# Shaping a minibinder against nucleoid-associated protein KJN90_12745

The target, nucleoid-associated protein KJN90_12745 from Gammaproteobacteria (possibly one domain of it): MKQARDMQEQMKKAQEEALSNVVEGESGAGMVKITMNGRHDVKQVELAAGLLQEDKEVVEDLIAAAVNDAVRKIEDSNKEALSGMASGFKLPEGFKFPF

The starting design, a 64-residue minibinder with three helices: SSPEEERLKEVAEKARRMLRMAKEQGDEEMEKKLKKRILKMAVLVRIIGPSEEVAELFEEVLNE

Here is the predicted structure of the unmutated complex.
């Protein structure tokens, strides 16, 4: 009973920590930078000086690209963490992973 | 189910066997290390997928 509640609390804390992980998405060689966490909250948008002098469509496209880059980085970071942890389950020599 | 899901199910079964071996050998340090890793994997699977079913498998291993 107490062990099950402790595990649930630990899992909730670990989940909150993973979802608070932050990346920086970018586009246009850094002209747009977006700070995003694992919940996909956009924490900050930075636009290079002079970007607002560009055509509206250019700015809109770069913002969308930076958001998509941030989402990709979140997904890649989580996949790398999961893959790294999975590799720690090595069986005795002679056992083969199907992947 | 997806190839990614099948791979993680196999990892969960592997984790179950390793945890059982650590318990049978009385290797408390290995048991603790394995449980910590399994807990972190369950969390990540719930966040990114591939499914809640796989996350539940890792959680079941922890409760054995």
């Amino acid at each position: 009973m107490k062990q099950a509640r402790d595990m649930q609390e630990q899992m909730k804390k670990a989940q909150e920590e993973a979802l608070s992980n932050v990346v920086e998405g970018e586009s246009g060689a850094g002209m747009v930078k977006i700070t995003m966490n694992g919940r996909h909250d956009v924490k900050q948008v930075e636009l290079a000086a002079g970007l607002l002098q560009e055509d509206k469509e250019v700015v809109e496209d770069l913002i969308a690209a930076a958001v998509n880059d941030a989402v990709r980085k979140i997904e890649d970071s989580n996949k790398e963490a999961l893959s790294g942890m999975a590799s720690g389950f090595k069986l005795p020599e002679g056992f083969k992973f199907p992947f | 189910s997806s190839p990614e899901e099948e791979r993680l199910k196999e990892v969960a079964e592997k984790a179950r066997r390793m945890l059982r071996m650590a318990k049978e050998q009385g290797d408390e340090e290995m048991e603790k290390k394995l449980k910590k890793r399994i807990l972190k994997m369950a969390v990540l699977v719930r966040i990114i997928g591939p499914s809640e079913e796989v996350a539940e498998l890792f959680e079941e291993v922890l409760n054995e």

Let's begin at the site. The binder's second helix lay between two helical stretches of the target, one bearing M11, A14 and L19, the other L82, M85 and A86. Just beyond them, the target's loop residue F89 was surrounded by side chains from the binder's first and second helices. The third helix reached the target's M7 and M11.

Every structure and every effect on binding described here was computed, and none was measured. In each round, mutations were made in the reference, meaning the best binder up to that point, and the variant was compared with it.

## Round 1: P50I

We begin with the binder's P50, a loop residue that had no consistent contact with the target. With isoleucine there, the variant outperformed the starting design in silico by a wide margin, and it became the reference.

I50 only grazed the target's L82. Elsewhere, the binder's L44 picked up target N78, while its R37 lost touch with target G88. Such small changes hardly explain so large a gain. Replacing proline frees the backbone, and isoleucine adds nonpolar surface, so the loop may have settled more favorably.

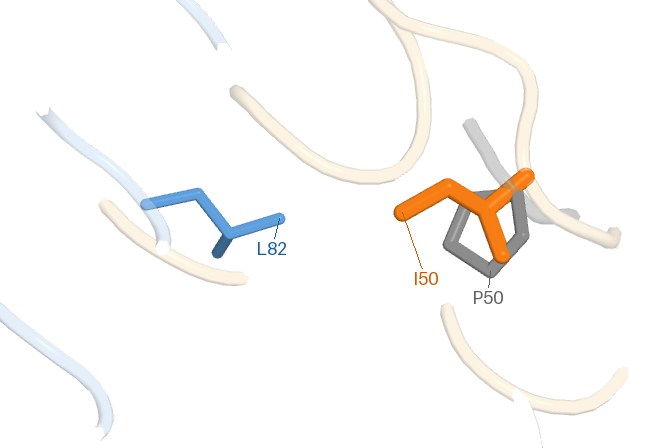
P50I beside the target's L82, with the old side chain in gray, the new one in orange and target residues in blue. Throughout, dashed lines are the polar contacts of just the one model drawn; a bond that most other predictions lack is treated as absent in the text.

## Round 2: R37L, V43I and S51V

On the second helix, R37 hydrogen-bonded to the backbone of the target's M85 and lay against M85 and F89, while V43 met the target's M11, A14 and Q15. The binder's loop residue S51 had no lasting partner.

Together, these mutations underperformed badly in silico and were dropped. The variant could not be placed on the target with confidence, so we have no new contacts to read. Leucine cannot make arginine's side-chain hydrogen bond, and isoleucine may have crowded position 43, but no single mutation can be blamed.

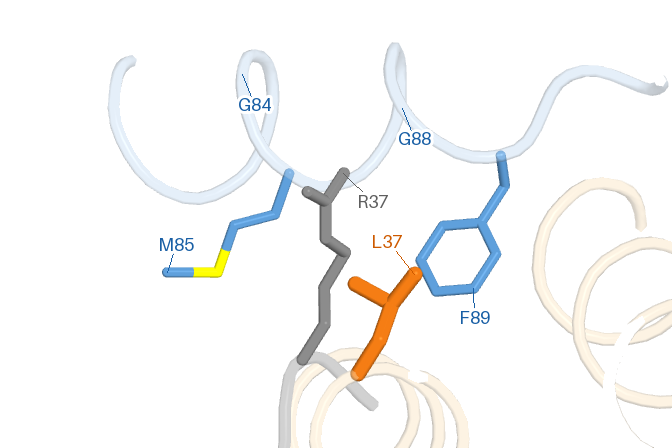
R37L, with the variant overlaid on the earlier design's pose, near the target's G84, M85, G88 and F89.

## Round 3: L39V

The binder's L39, also on the second helix, rested against the target's Q10 and M11. Shortening it to valine left the design level with the reference in silico, and the mutation was not kept. V39 reached the same residues, which suggests that leucine's extra carbon added little.

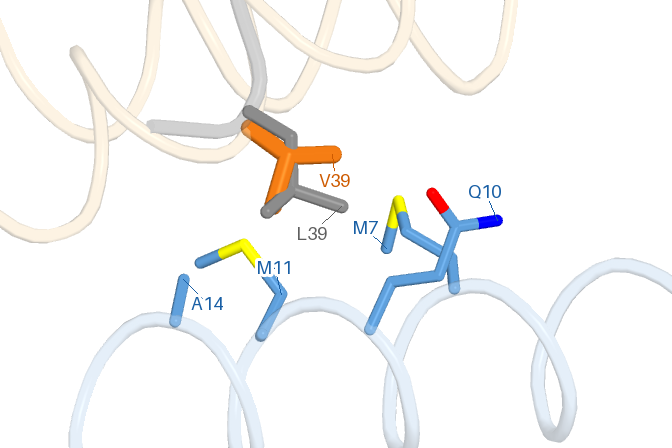
L39V among the target's M7, Q10, M11 and A14.

## Round 4: A12L, M21E and L39V

Here L39V returned, at the same contact with target Q10 and M11, along with two mutations on the first helix. The binder's A12 had no regular partner on the target, and its M21 touched the target's F95.

This combination outperformed the reference in silico, and all three mutations were carried forward. V39 kept its partners, while neither L12 nor E21 held on to the target. The binder's P3 and E4, however, now met the target's C-terminal tail, both at P98 and E4 also at F99. Meanwhile, binder L44 lost target M85, and binder V45 lost target L82.

Since L39V alone had been neutral, A12L, M21E or both probably mattered. They may have acted indirectly, changing how the first helix received the tail.

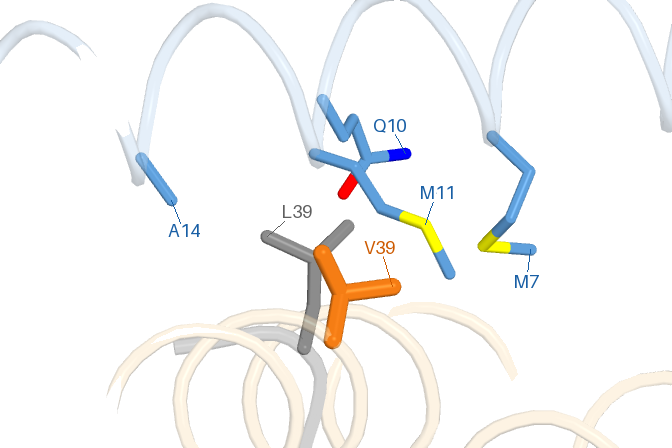
L39V, one of this round's three mutations, with the target's M7, Q10, M11 and A14.

## Round 5: I50E

Now back to the loop, where the binder's I50 had come to lie against the target's F99. The glutamate variant underperformed in silico, so isoleucine stayed.

E50 only brushed F99, although the binder's V45 regained target L82. A charged carboxylate is a poor partner for a phenyl ring and is costly to shield from water. Taken with round 1, this suggests that position 50 suited a flexible backbone carrying a nonpolar side chain.

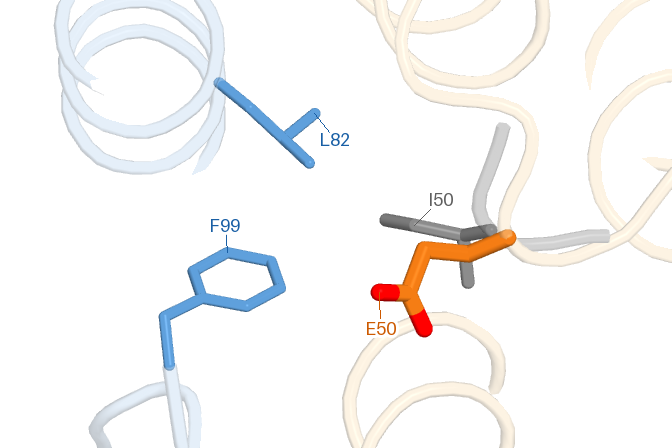
I50E near the target's L82 and F99.

## Round 6: E10Y, R37A and V39A

The binder's E10, on the first helix, touched target F95. Its R37 by now hydrogen-bonded to the backbone of target G84 and M85 and lay along M85, G88 and F89, and its V39 met target Q10 and M11.

In silico, the triple mutant underperformed, and it was set aside. Y10 spread across the target's L91, P92 and F95, but A37 retained only F89 and A39 only M11. Binder I47 also lost target L19, while binder K40 and V45 gained target A14 and L82, respectively. Trimming the second helix may have cost more than these additions returned, though this round alone could not separate the mutations.

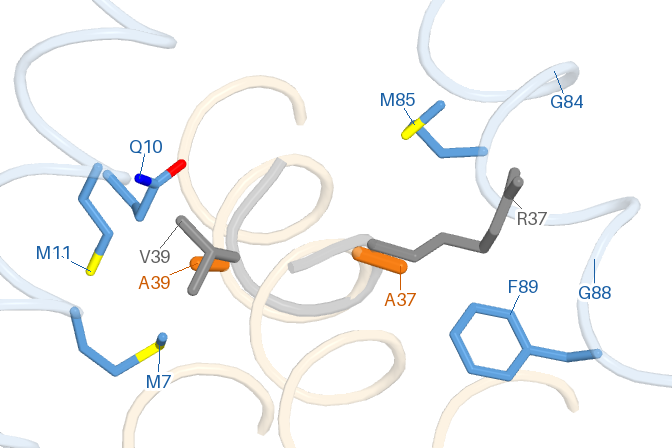
R37A and V39A with the target's M7, Q10, M11, G84, M85, G88 and F89.

## Round 7: E10Y

Next, E10Y was tried alone, replacing the glutamate beside the target's F95. It matched the reference in silico and was not adopted.

The tyrosine again covered target L91, P92 and F95. Binder V45 gained target L82, and binder K14 lost target K90. So a broader contact did not bring stronger predicted binding, and the loss in round 6 more likely came from one or both alanines.

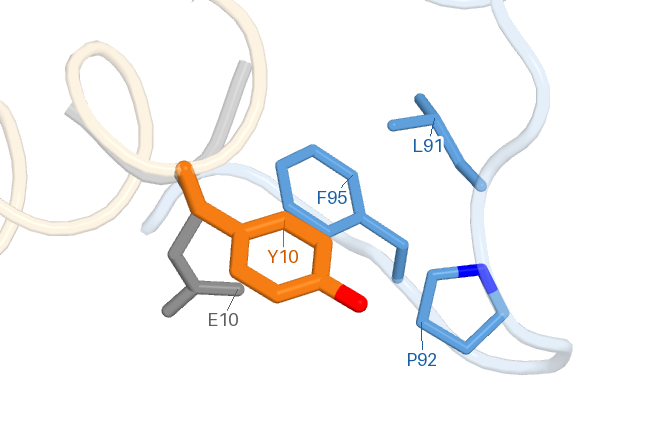
E10Y with the target's L91, P92 and F95.

## Round 8: L34E

On the second helix, L34 was one of the binder residues around the target's F89. Glutamate made no appreciable difference in silico, and leucine was retained.

E34 only skimmed the ring. The binder's M41 also lost F89, and its R37 lost the hydrogen bonds to target G84 and M85. Position 34 perhaps lay near enough to the edge for a charge to stay in water. Notice, too, that those hydrogen bonds could disappear without an evident penalty.

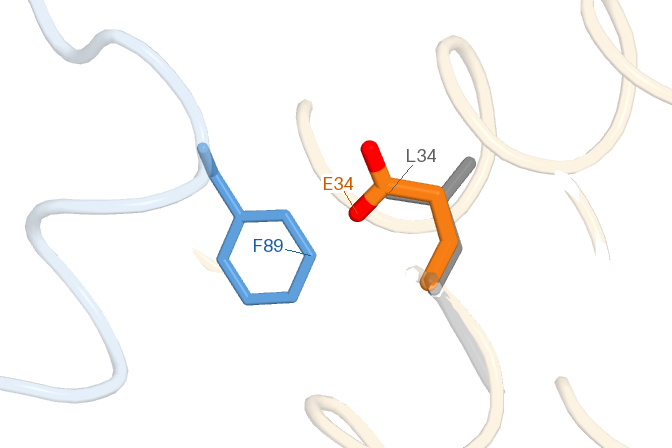
L34E beside the target's F89.

## Round 9: V39A, I48Y and L62W

The binder's V39 touched target Q10 and M11. Its I48, late in the second helix, met target N78, K79 and L82, and its L62, on the third helix, met target M7.

The variant underperformed heavily in silico and was discarded. Y48 kept the old partners and hydrogen-bonded to the target's K79 backbone. W62 reached target Q3, D6 and M7 and hydrogen-bonded to Q10. But A39 made only faint contact, binder I47 lost target L19, and binder R37 lost its bond to target G84. The bulky rings may have disturbed the fit, or the alanine may have left a gap; we cannot tell which.

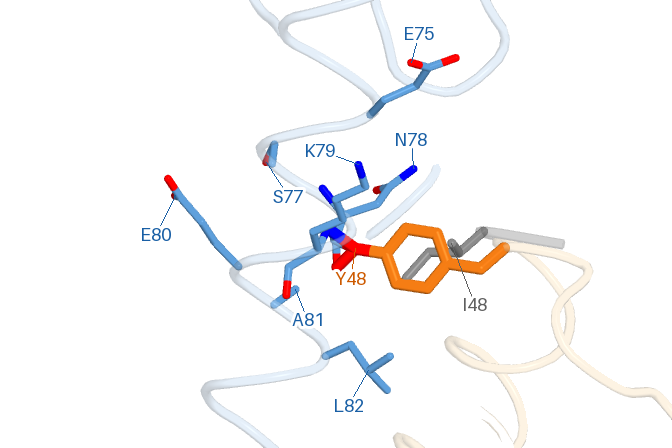
I48Y with the target's E75, S77, N78, K79, E80, A81 and L82.

## Round 10: M18R

On the first helix, M18 lay against the target's F89 and K90. With arginine in its place, the design underperformed in silico, and methionine stayed.

R18 hydrogen-bonded to the backbone of target G88 but gave up both of methionine's contacts. Binder I38 lost F89 as well, and binder R37 lost its bond to target G84, though binder V45 gained target L82. The likely lesson is that a hydrogen bond did not make up for nonpolar cover around F89.

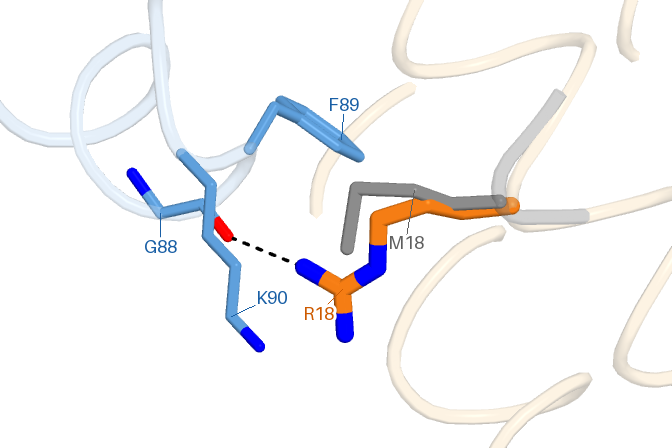
M18R near the target's G88, F89 and K90.

## Round 11: K36H, I47S and E59F

On the second helix, K36 grazed the target's Q10, and I47 rested on the target's L19. On the third, E59 touched the target's M11.

This set underperformed the reference by a large margin in silico, and none of it was kept. H36 made fuller contact with Q10, and F59 stayed on M11. S47, though, left L19 and only brushed target N78. Binder V43 lost target M11, binder R37 lost its bond to target G84, and binder V45 gained target L82. The lost nonpolar contacts were plausible causes, but the three mutations were confounded.

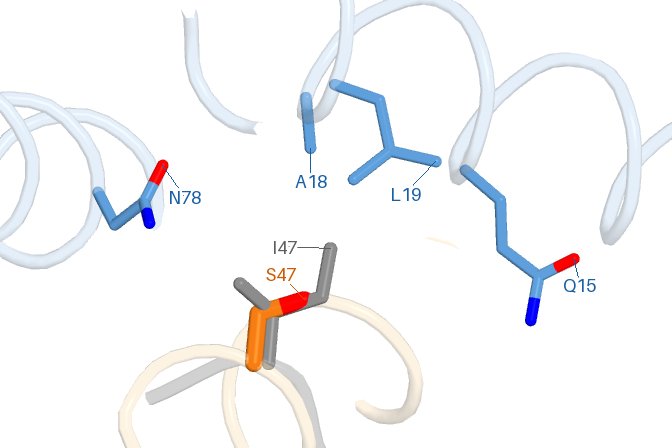
I47S, one of this round's three mutations, with the target's Q15, A18, L19 and N78.

## Round 12: V39L

This mutation restored the original leucine where the binder's V39 met target Q10 and M11. The two versions performed alike in silico, so valine remained. L39 had the same partners, which agreed with round 3: either branched side chain seemed to fill this spot adequately.

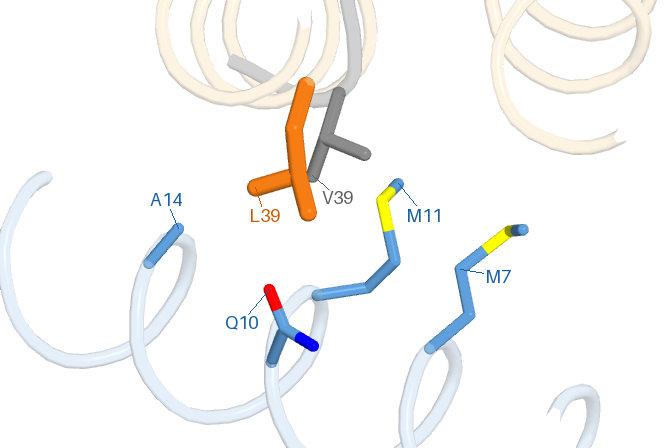
V39L among the target's M7, Q10, M11 and A14.

## Round 13: E59K

Here the charge was reversed at the binder's E59, next to the target's M11. In silico, the variant was on a par with the reference, which stayed unchanged. K59 still touched M11. That contact probably relied on the hydrocarbon stem that both side chains share, leaving the sign of the charge unimportant.

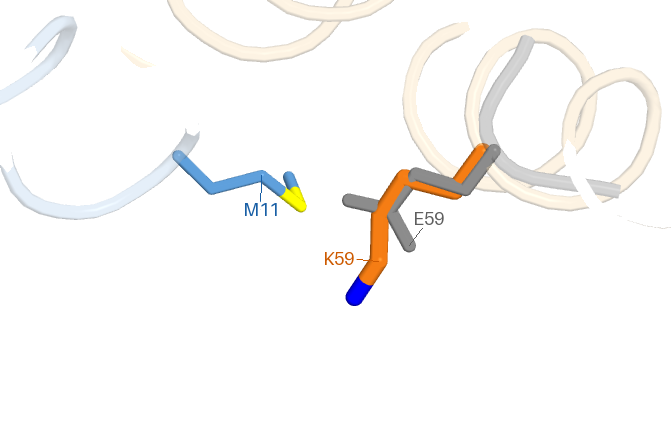
E59K beside the target's M11.

## Round 14: E4Y

Near the start of the first helix, E4 lay against the target's P98 and F99. Tyrosine underperformed in silico and was not taken forward.

Y4 kept both contacts and added a hydrogen bond to the P98 backbone, while binder K14 gained target F89. The contacts do not explain the loss. One possibility is that glutamate's negative charge helped stabilize the helix's N-terminal end.

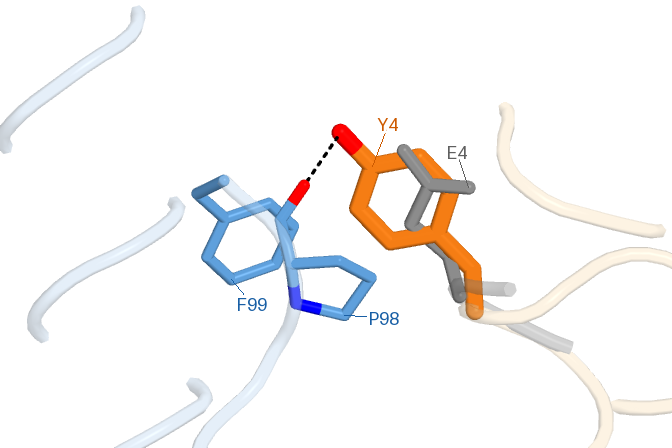
E4Y with the target's P98 and F99.

## Round 15: I47S

Now I47S was made alone, replacing the binder's isoleucine against target L19. This single mutation underperformed severely in silico, and isoleucine was kept.

S47 lost L19 and had only a glancing contact with target N78, with no other contact changes. A small polar side chain presumably left the target's leucine uncovered. This mutation could by itself account for the large loss in round 11.

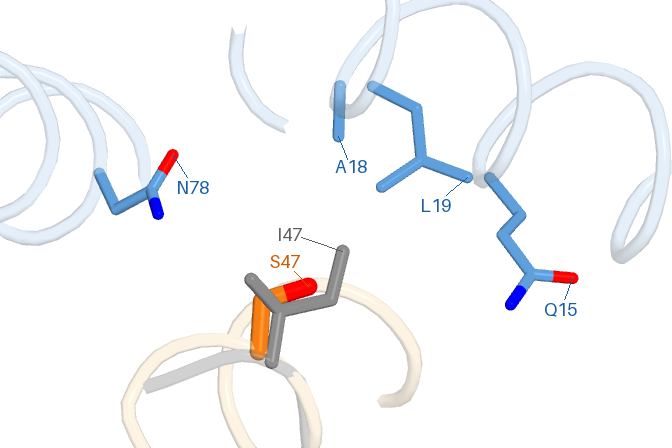
I47S alone, with the target's Q15, A18, L19 and N78.

## Round 16: E10T

The binder's E10, against target F95, was changed to threonine. The result was effectively a tie in silico, and glutamate stayed. T10 touched the target's P92 and F95. With glutamate, tyrosine and threonine all faring similarly, this position appeared tolerant of both size and charge.

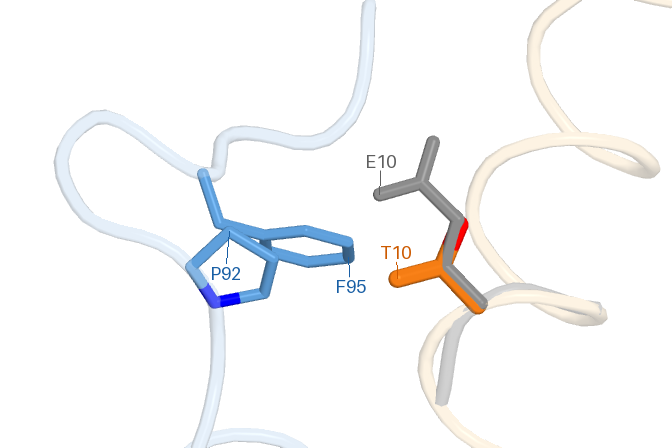
E10T near the target's P92 and F95.

## The resulting design

The best design overall came from round 4, and its sequence was: SSPEEERLKEVLEKARRMLREAKEQGDEEMEKKLKKRIVKMAVLVRIIGISEEVAELFEEVLNE

It carried A12L, M21E, L39V and P50I, and it far outperformed the starting design in silico. Its confidently predicted interface kept the central contacts and extended along the target's tail, from F95 to F99.

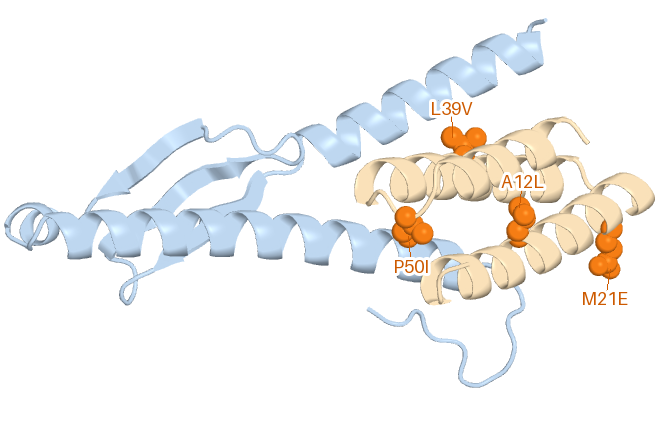
The whole final complex, with the target in pale blue, the binder in pale orange and the side chains that differ from the start as orange spheres.

## What the predictions favor

So what does this target want? The predictions favored nonpolar side chains against its hydrophobic residues. The clearest cases were the binder's I47 on target L19, M18 on target F89, and I50 near target F99. Binder V11, I38, M41, V43, L44 and I48 formed much of the remaining modelled interface, though none was tested alone. Keeping the binder's R37 also looked prudent, although it was only ever replaced alongside other residues.

There was more freedom elsewhere on the binder. Position 39 accepted valine or leucine, position 34 leucine or glutamate, position 59 either charge, and position 10 quite varied side chains.

The predictions argued against serine at binder position 47, arginine at 18, proline or glutamate at 50, and tyrosine at 4. They also cautioned against chasing extra hydrogen bonds, since the variants that added them at positions 4, 18, 48 and 62 all underperformed in silico. Above all, they favored keeping the target's L19, F89 and F99 covered by well-fitting nonpolar side chains.